# A nanobody against a bacterial KTSC domain

The target, a bacterial KTSC domain-containing protein: MKPYKNISGKSGVIAYEIRERSIVVVFVGGDSYLYDYVRTGKREVEKMKELALQGWGLATYISMHVKDRYAQKIAG

The starting nanobody (VHH): QVQLQESGGGLVQAGDSLRLSCAASGRTDSIDTYGWFRQAPGKEREFVAASMSRPLYADSVKGRFTISRNNAKNTVYLQMNSLKPEDTAVYYCVAIVPPSRSSRDLDGFYYYWGQGTQVTVSS

In silico complex, binder last:
């Protein structure tokens, strides 16, 4: 897991893990979600990886474009 | 609002232990997550640990630092073992409050910060 930089200072994203065809995102409160090419989409997963590395805009992108299209909820 | 007060910092030798404390006051029932961040001179502030249902640690401190909380005292702790000179920093406690209790928001969280406590580890 890599800590999310949270450049805005108000993101609900704490950390992430980038995988070849997926990304795991950890949110405040301890819930984690797996986003993969099948359920979420390749374009969306690759954009999420980019935003995760940049440290801004990831939570907004998920809210607006990905919503609940995760492959798995990982209990915290 | 939420106010945080850190304590327990100081000057120690490499290999020593320190325990940091952070007491919260104010609207403490609204706090979802406590955390610790640190900032070394000339560097950006970096994440250290978060107290969630499963604690999360930065890779650089895993196995050496332990976060814990006592909800009855509204206090979060950071036990720091096997300290290294690279751990020298100001350590900030943070309390994270969601923007609304009734909505599943992913952004707009309120981050309340303590004033920081200095930890200096000499070689």
């Amino acid at each position: 897991m890599k800590p999310y930089k949270n450049i805005s200072g108000k993101s609900g994203v704490i950390a992430y893990e980038i995988r070849e065809r997926s990304i795991v995102v950890v949110f405040v409160g301890g819930d984690s979600y797996l986003y993969d090419y099948v359920r979420t989409g390749k374009r969306e997963v690759e954009k999420m990886k980019e935003l995760a590395l940049q440290g801004w805009g990831l939570a907004t992108y998920i809210s607006m474009h990905v919503k609940d299209r995760y492959a798995q909820k990982i209990a915290g | 609002q939420v106010q945080l007060q850190e304590s327990g910092g100081g000057l120690v030798q490499a290999g020593d232990s320190l325990r940091l404390s952070c007491a919260a006051s104010g609207r403490t029932d609204s706090i979802d997550t406590y955390g610790w961040f640190r900032q070394a001179p000339g560097k950006e502030r970096e994440f250290v640990a978060a107290s969630m249902s499963r604690p999360l640690y930065a890779d650089s401190v895993k196995g050496r630092f332990t976060i814990s909380r006592n909800n009855a005292k509204n206090t979060v702790y950071l036990q720091m073992n096997s300290l290294k000179p690279e751990d020298t920093a100001v350590y900030y406690c943070v309390a994270i409050v969601p923007p609304s209790r009734s909505s599943r928001d992913l952004d707009g969280f309120y981050y309340y910060w303590g004033q920081g406590t200095q930890v200096t580890v000499s070689s």

The site comprises the target's loop from N6 to V13, a strand and turn from V26 to G30, and a helix bearing A59, T60, I62 and S63. The binder's CDR3 spans all three, while CDR1 and CDR2 meet the turn. Numbering is sequential along each chain and follows no antibody scheme.

Every structure and effect described here is a computed prediction, unconfirmed by experiment. Each mutant is compared with the parent sequence, the best binder so far, and its substitutions are kept only where stated.

## CDR2 and the CDR3 contacts with the loop and strand

The first mutant pairs R54K with Y111F. Binder R54 grazes target G76, while Y111 lies against target G9 and K10 and hydrogen-bonds to N6 and the S11 backbone. Predicted binding after these substitutions deteriorates sharply, and no reliable complex emerges. Losing the tyrosine hydroxyl is a plausible cause, though the pair cannot separate the two effects.

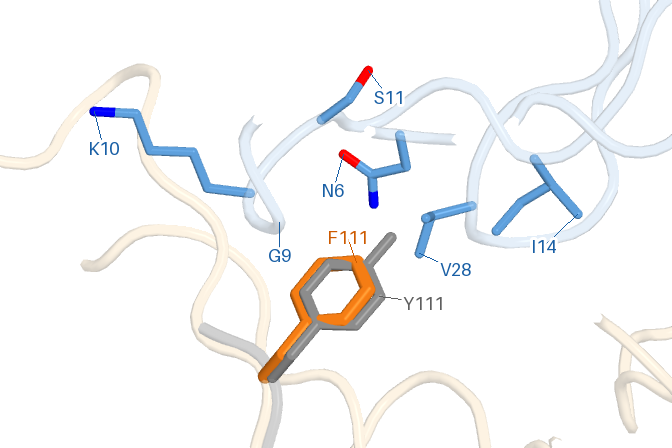
Y111F laid onto the parent's pose near target N6, G9, K10 and S11, with the old side chain gray, the new one orange and target residues blue. In every panel, a dashed line is a polar contact in that particular model; the text goes by what most predictions agree on, which may be fewer bonds.

S53V and L56S alter two marginal CDR2 contacts: S53 brushes target G29, G30 and G76, and L56 brushes M1, I14 and A15. What happens to predicted binding is that it falls steeply, leaving the placement uncertain. Such light contacts do not explain the loss.

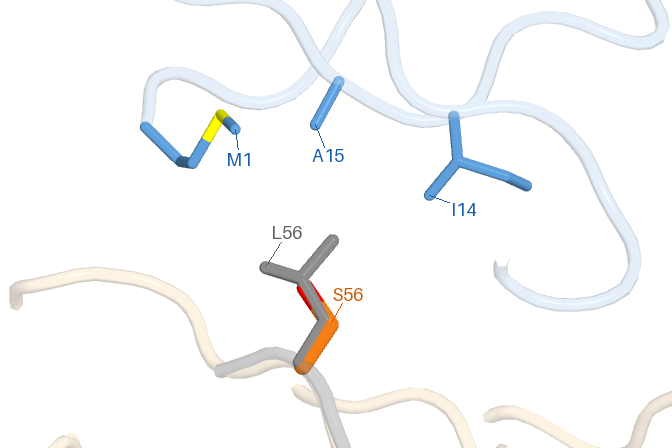
L56S laid onto the parent's pose beside target M1, I14 and A15.

F109Y adds a hydroxyl to a ring that rests on target G12 and V28, at a position whose backbone bonds to that of K10. Modelled binding with F109Y worsens. No dependable structure is available to show why.

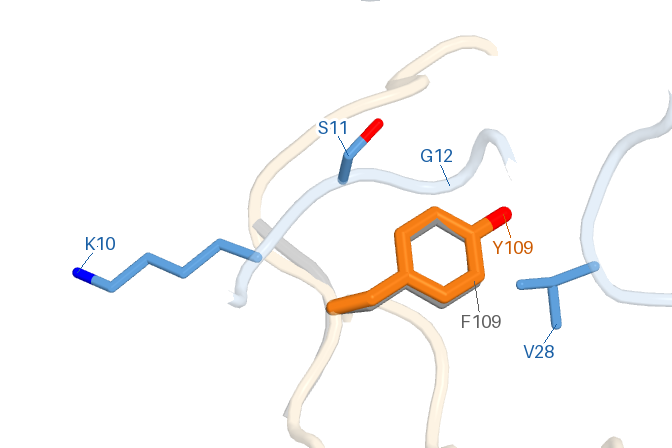
F109Y with target K10, S11, G12 and V28.

I96E replaces a CDR3 side chain that sits against target V28. Given I96E, the model would expect greatly diminished binding, and it cannot settle on a complex. A carboxylate probably pays a desolvation cost against valine, which offers it no polar partner.

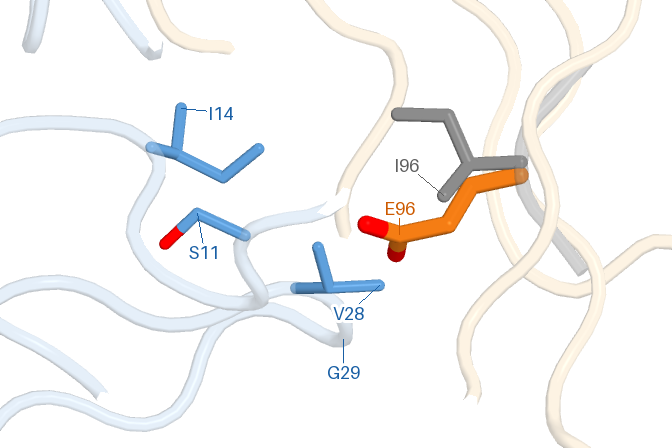
I96E laid onto the parent's pose near target S11, I14, V28 and G29.

G108N is next combined with F109Y. Both original residues bond to the target K10 backbone, and F109 also covers G12 and V28. Predicted binding of the target improves, and this mutant becomes the parent sequence. Both backbone bonds survive, and Y109 adds contact with target S11. The backbones of binder R104 and L106 gain hydrogen bonds to target S63, while binder D32 slips off V28. Since F109Y alone fares worse, G108N appears to make the difference, perhaps by restricting the loop's shape, although it is never tested alone.

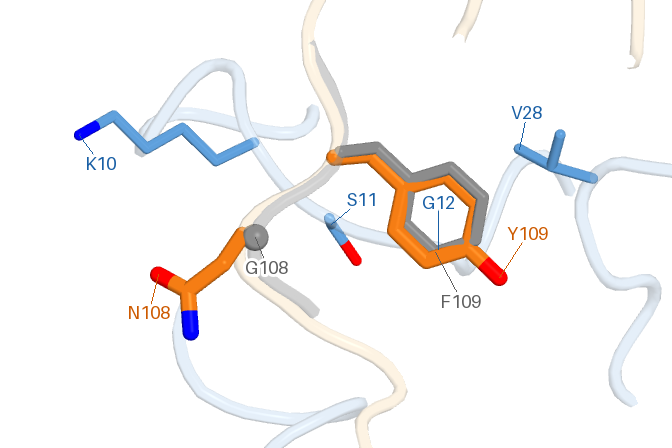
G108N and F109Y with target K10, S11, G12 and V28.

## CDR3 between the helix and the loop

L106I comes with Y111W. Binder L106 nestles against target F27, A59 and I62, with backbone bonds to G12 and S63, and Y111 bonds to N6 and S11. What happens to computed binding is that it drops heavily, with no trustworthy arrangement of the chains. Isoleucine branches closer to the backbone and tryptophan is bulkier and lacks the hydroxyl, so either could disturb the fit.

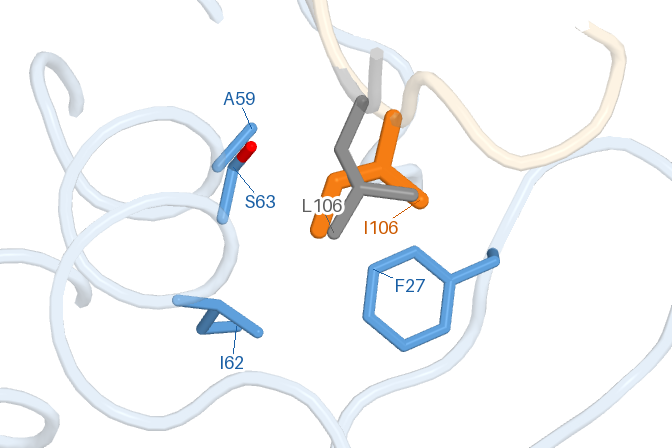
L106I with target F27, A59, I62 and S63.

D107S and Y109Q change an aspartate that touches target A59 and hydrogen-bonds to T60, and the ring covering S11, G12 and V28. Predicted binding with this pair worsens greatly, and the docking becomes unreliable. Glutamine may be a poor replacement for a flat aromatic surface, though the lost aspartate could also contribute.

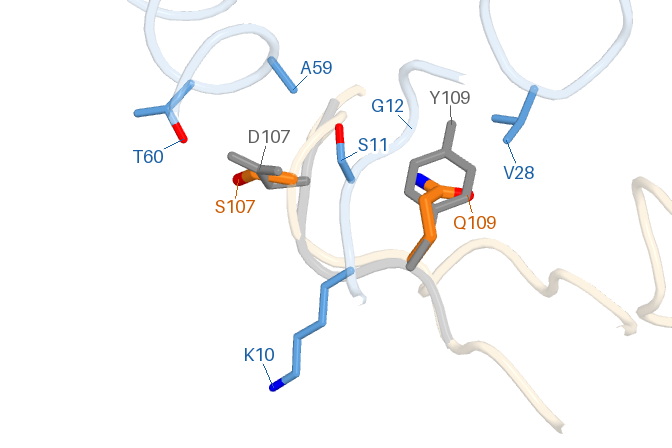
D107S and Y109Q with target K10, S11, G12, V28, A59 and T60.

L106E and Y109W alter the residues facing target F27, A59 and I62 on one side and S11, G12 and V28 on the other. Given both, the model would expect far weaker binding, and it finds no convincing complex. Charge in a nonpolar hollow and an oversized ring are both possible causes.

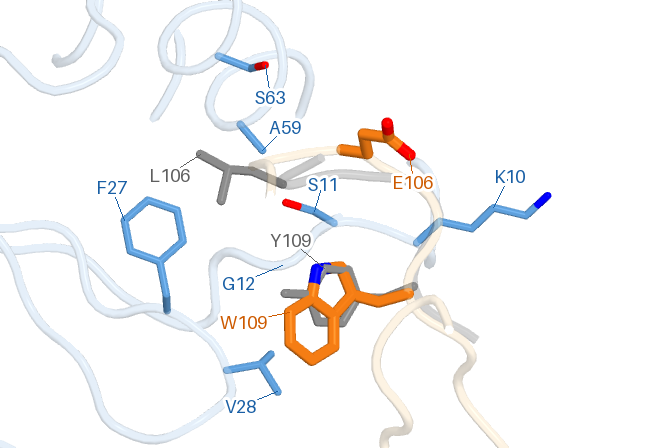
L106E and Y109W with target F27, A59, S63, G12 and V28.

S53N accompanies D107S. Binder S53 only skims target G29 and G30, whereas D107 engages A59 and T60. Predicted binding after these substitutions remains comparable, and the parent sequence stays. N53 gains a backbone bond to target G29, while S107 loses the T60 bond and keeps only glancing contacts. The effects may cancel, or both may be small. This tolerance casts more suspicion on Y109Q in the earlier pair.

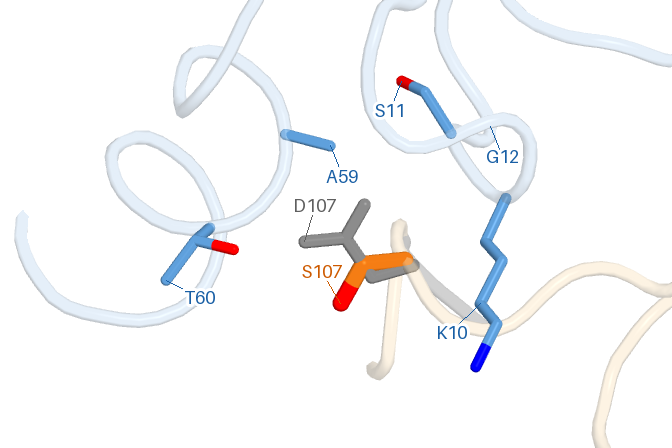
D107S with target K10, S11, G12, A59 and T60.

## The CDR1 and CDR2 edge, and the helix face

M52G and S53R replace a methionine lying across target V28, G29 and G30 and the lightly engaged serine beside it. What happens to predicted binding is that it goes down. G52 scarcely reaches target G29. R53 gains a backbone bond to G29 and a salt bridge to target D31, but also approaches the like-charged K73. Neighbouring contacts shift, with binder T33 gaining V28 and D32 losing its G29 bond. The salt bridge seems not to offset the lost packing and possible repulsion.

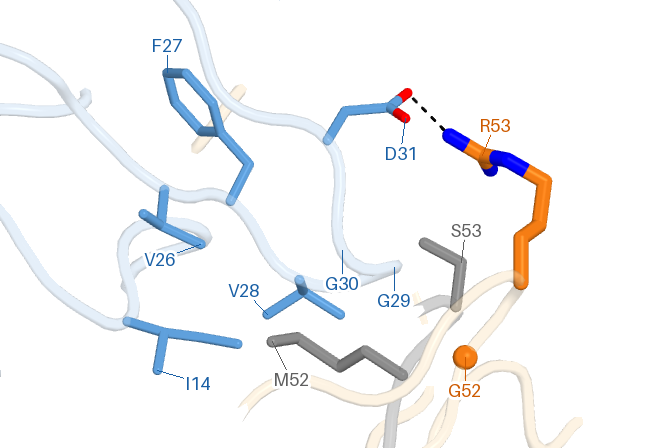
M52G and S53R with target V28, G29, G30 and D31.

D32L and L106Y change a CDR1 aspartate bonded to the target G29 backbone and the leucine against F27, A59 and I62. Modelled binding with them improves, and both enter the parent sequence. L32 trades the hydrogen bond for packing on target V28 and G29. Y106 keeps the leucine's contacts and also leans on S63. Both plausibly bury more surface, but this mutant cannot divide the credit.

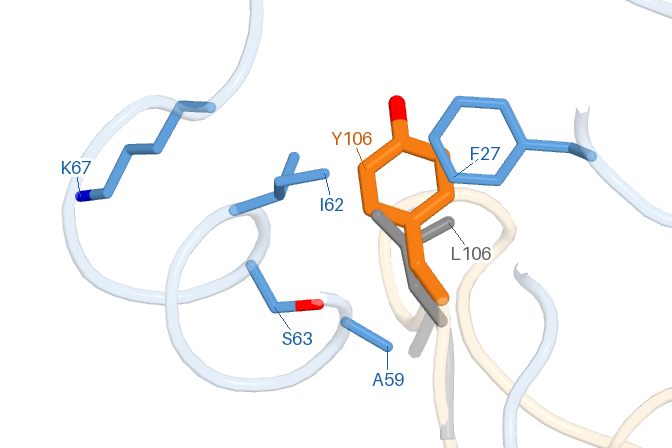
L106Y with target F27, A59, I62, S63 and K67.

R54S shortens an arginine that now rests on the target's last residue, G76, and hydrogen-bonds to its backbone. Given R54S, the model would expect improved binding, so it is carried forward. S54 makes no lasting contact with the target, and the contacts do not explain the gain. Holding a long, flexible side chain against a chain end may cost more than it returns.

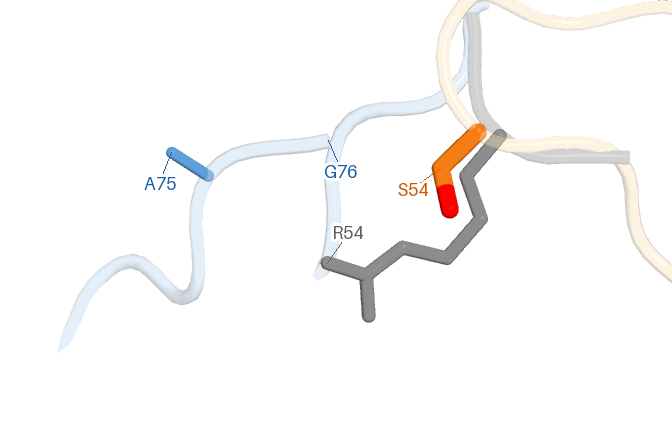
R54S with target A75 and G76.

## The loop, helix and turn contacts

Y111F on its own removes the hydroxyl from the ring that meets target N6, G9, K10 and S11. Predicted binding after Y111F deteriorates. The ring still lies on G9 and K10, but the bonds to N6 and the S11 backbone vanish, and binder Y109 loses contact with S11. The hydroxyl most likely secures this end of the target loop.

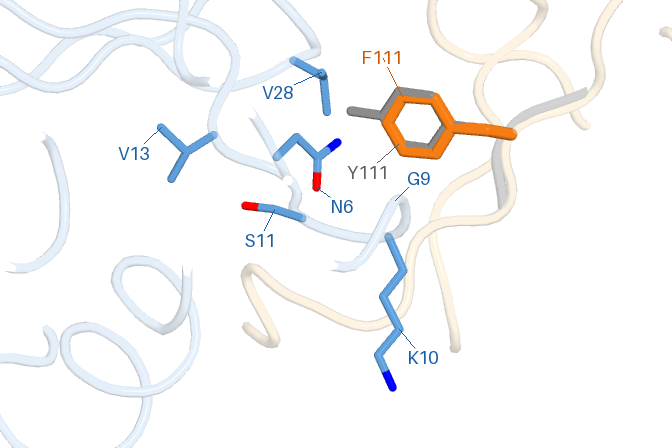
Y111F with target N6, G9, K10 and S11.

L32F and Y106R replace the leucine on target V28 and G29 and the tyrosine on F27, A59 and I62. What happens to expected binding is that it goes down a long way. F32 retains the leucine's contacts, but R106 keeps only target F27 and the G12 backbone bond, losing the helix. Binder M52 also leaves V28, Y109 leaves S11, and T33 moves its bond from V28 to G29. The arginine is the likelier cause, since its charge suits this nonpolar hollow poorly.

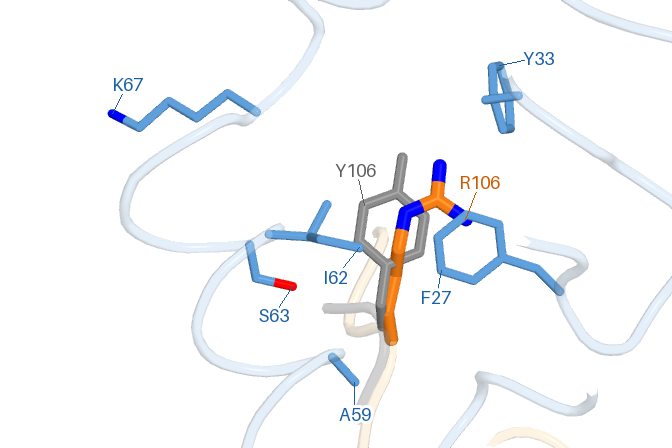
Y106R with target F27, A59, I62, S63 and K67.

T33L and M52E alter a threonine bonded to the target V28 backbone and the methionine covering V28 and G30. Predicted binding with them worsens severely, and the binder has no well-defined position. Leucine cannot supply a side-chain hydrogen bond, and glutamate brings charge to a nonpolar patch; either could be responsible.

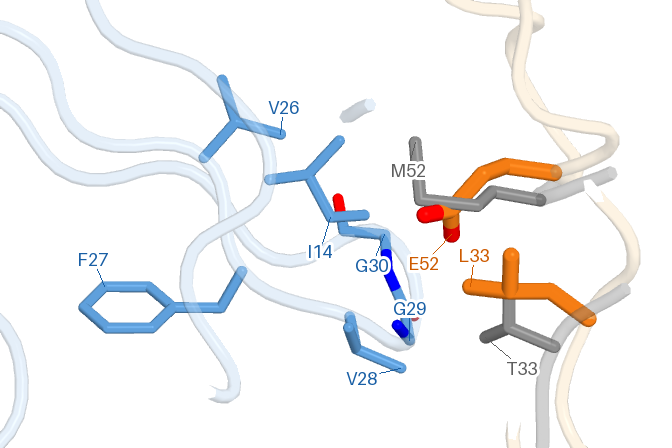
T33L and M52E with target V26, F27, V28, G29 and G30.

L56A and Y109P change a leucine now resting on target I14 and the tyrosine that covers S11, G12 and V28 and bonds to the K10 backbone. Given these, the model would expect much diminished binding, with no credible complex. Proline lacks both the aromatic ring and a backbone NH, which could disrupt the pairing, and alanine may fall short of I14.

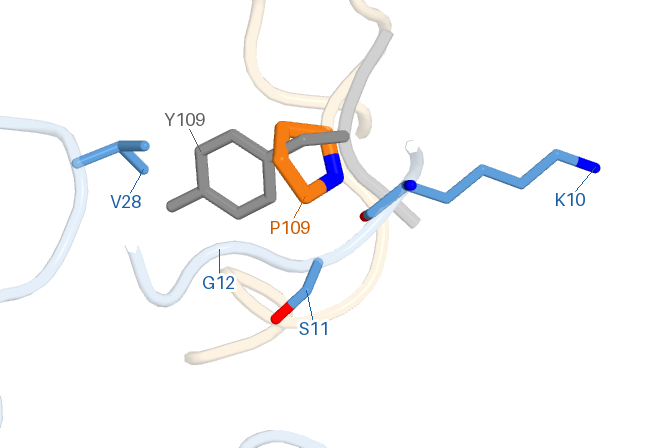
Y109P with target K10, S11, G12 and V28.

Y106L restores the starting residue in place of the tyrosine against target F27, A59 and I62. Computed binding after Y106L deteriorates. Leucine touches the same three residues and keeps the G12 bond, but its backbone no longer bonds to target S63. This isolates a benefit of tyrosine, whose larger ring probably seats CDR3 better against the helix.

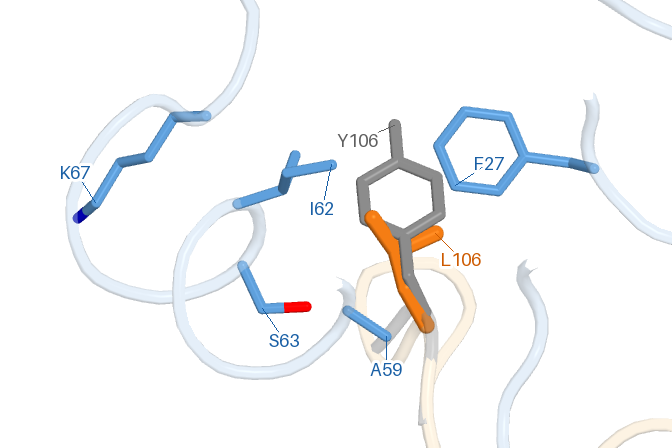
Y106L with target F27, A59, I62, S63 and K67.

M52S and I96M change two side chains that meet target V28, with M52 also covering G30. What happens to predicted binding is that it plunges, and the complex is left unresolved. A short serine and a more flexible methionine may together loosen the packing around V28.

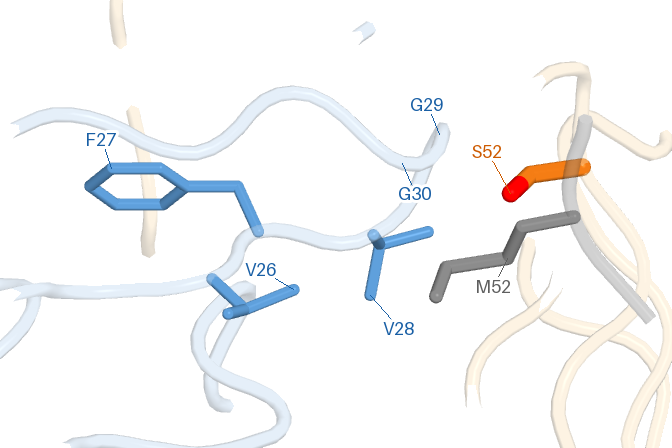
M52S with target V26, F27, V28, G29 and G30.

## What the site asks of a binder

The best design carries D32L, R54S, L106Y, G108N and F109Y. It is predicted to bind far better than the starting nanobody, with a confidently modelled interface.

Its sequence: QVQLQESGGGLVQAGDSLRLSCAASGRTDSILTYGWFRQAPGKEREFVAASMSSPLYADSVKGRFTISRNNAKNTVYLQMNSLKPEDTAVYYCVAIVPPSRSSRDYDNYYYYWGQGTQVTVSS

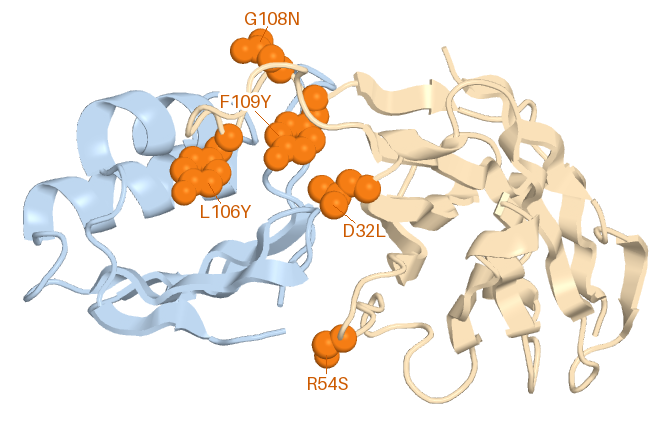
The final complex, with the target pale blue, the binder pale orange and side chains that differ from the start as orange spheres.

The predictions favor a CDR3 that pairs its backbone with target K10 and G12 and presents three tyrosines. Binder Y106 fills the hollow at target F27, A59 and I62, Y109 covers G12 and V28, and Y111 supplies a hydroxyl for N6 and S11. Y109 is favored only with N108 beside it.

Around target V28, the predictions favor nonpolar side chains at binder positions 32, 52 and 96, with T33 bonding to the target backbone. Position 54 does better with serine than arginine, and D107 appears replaceable, at least alongside N53.

Avoid a negative charge at binder position 96 and the loss of the hydroxyl at 111. Charge at 52 or 106, shorter side chains at 52 or 56, and nonaromatic residues at 109 also look unfavorable in the predictions, though that evidence comes only from paired substitutions.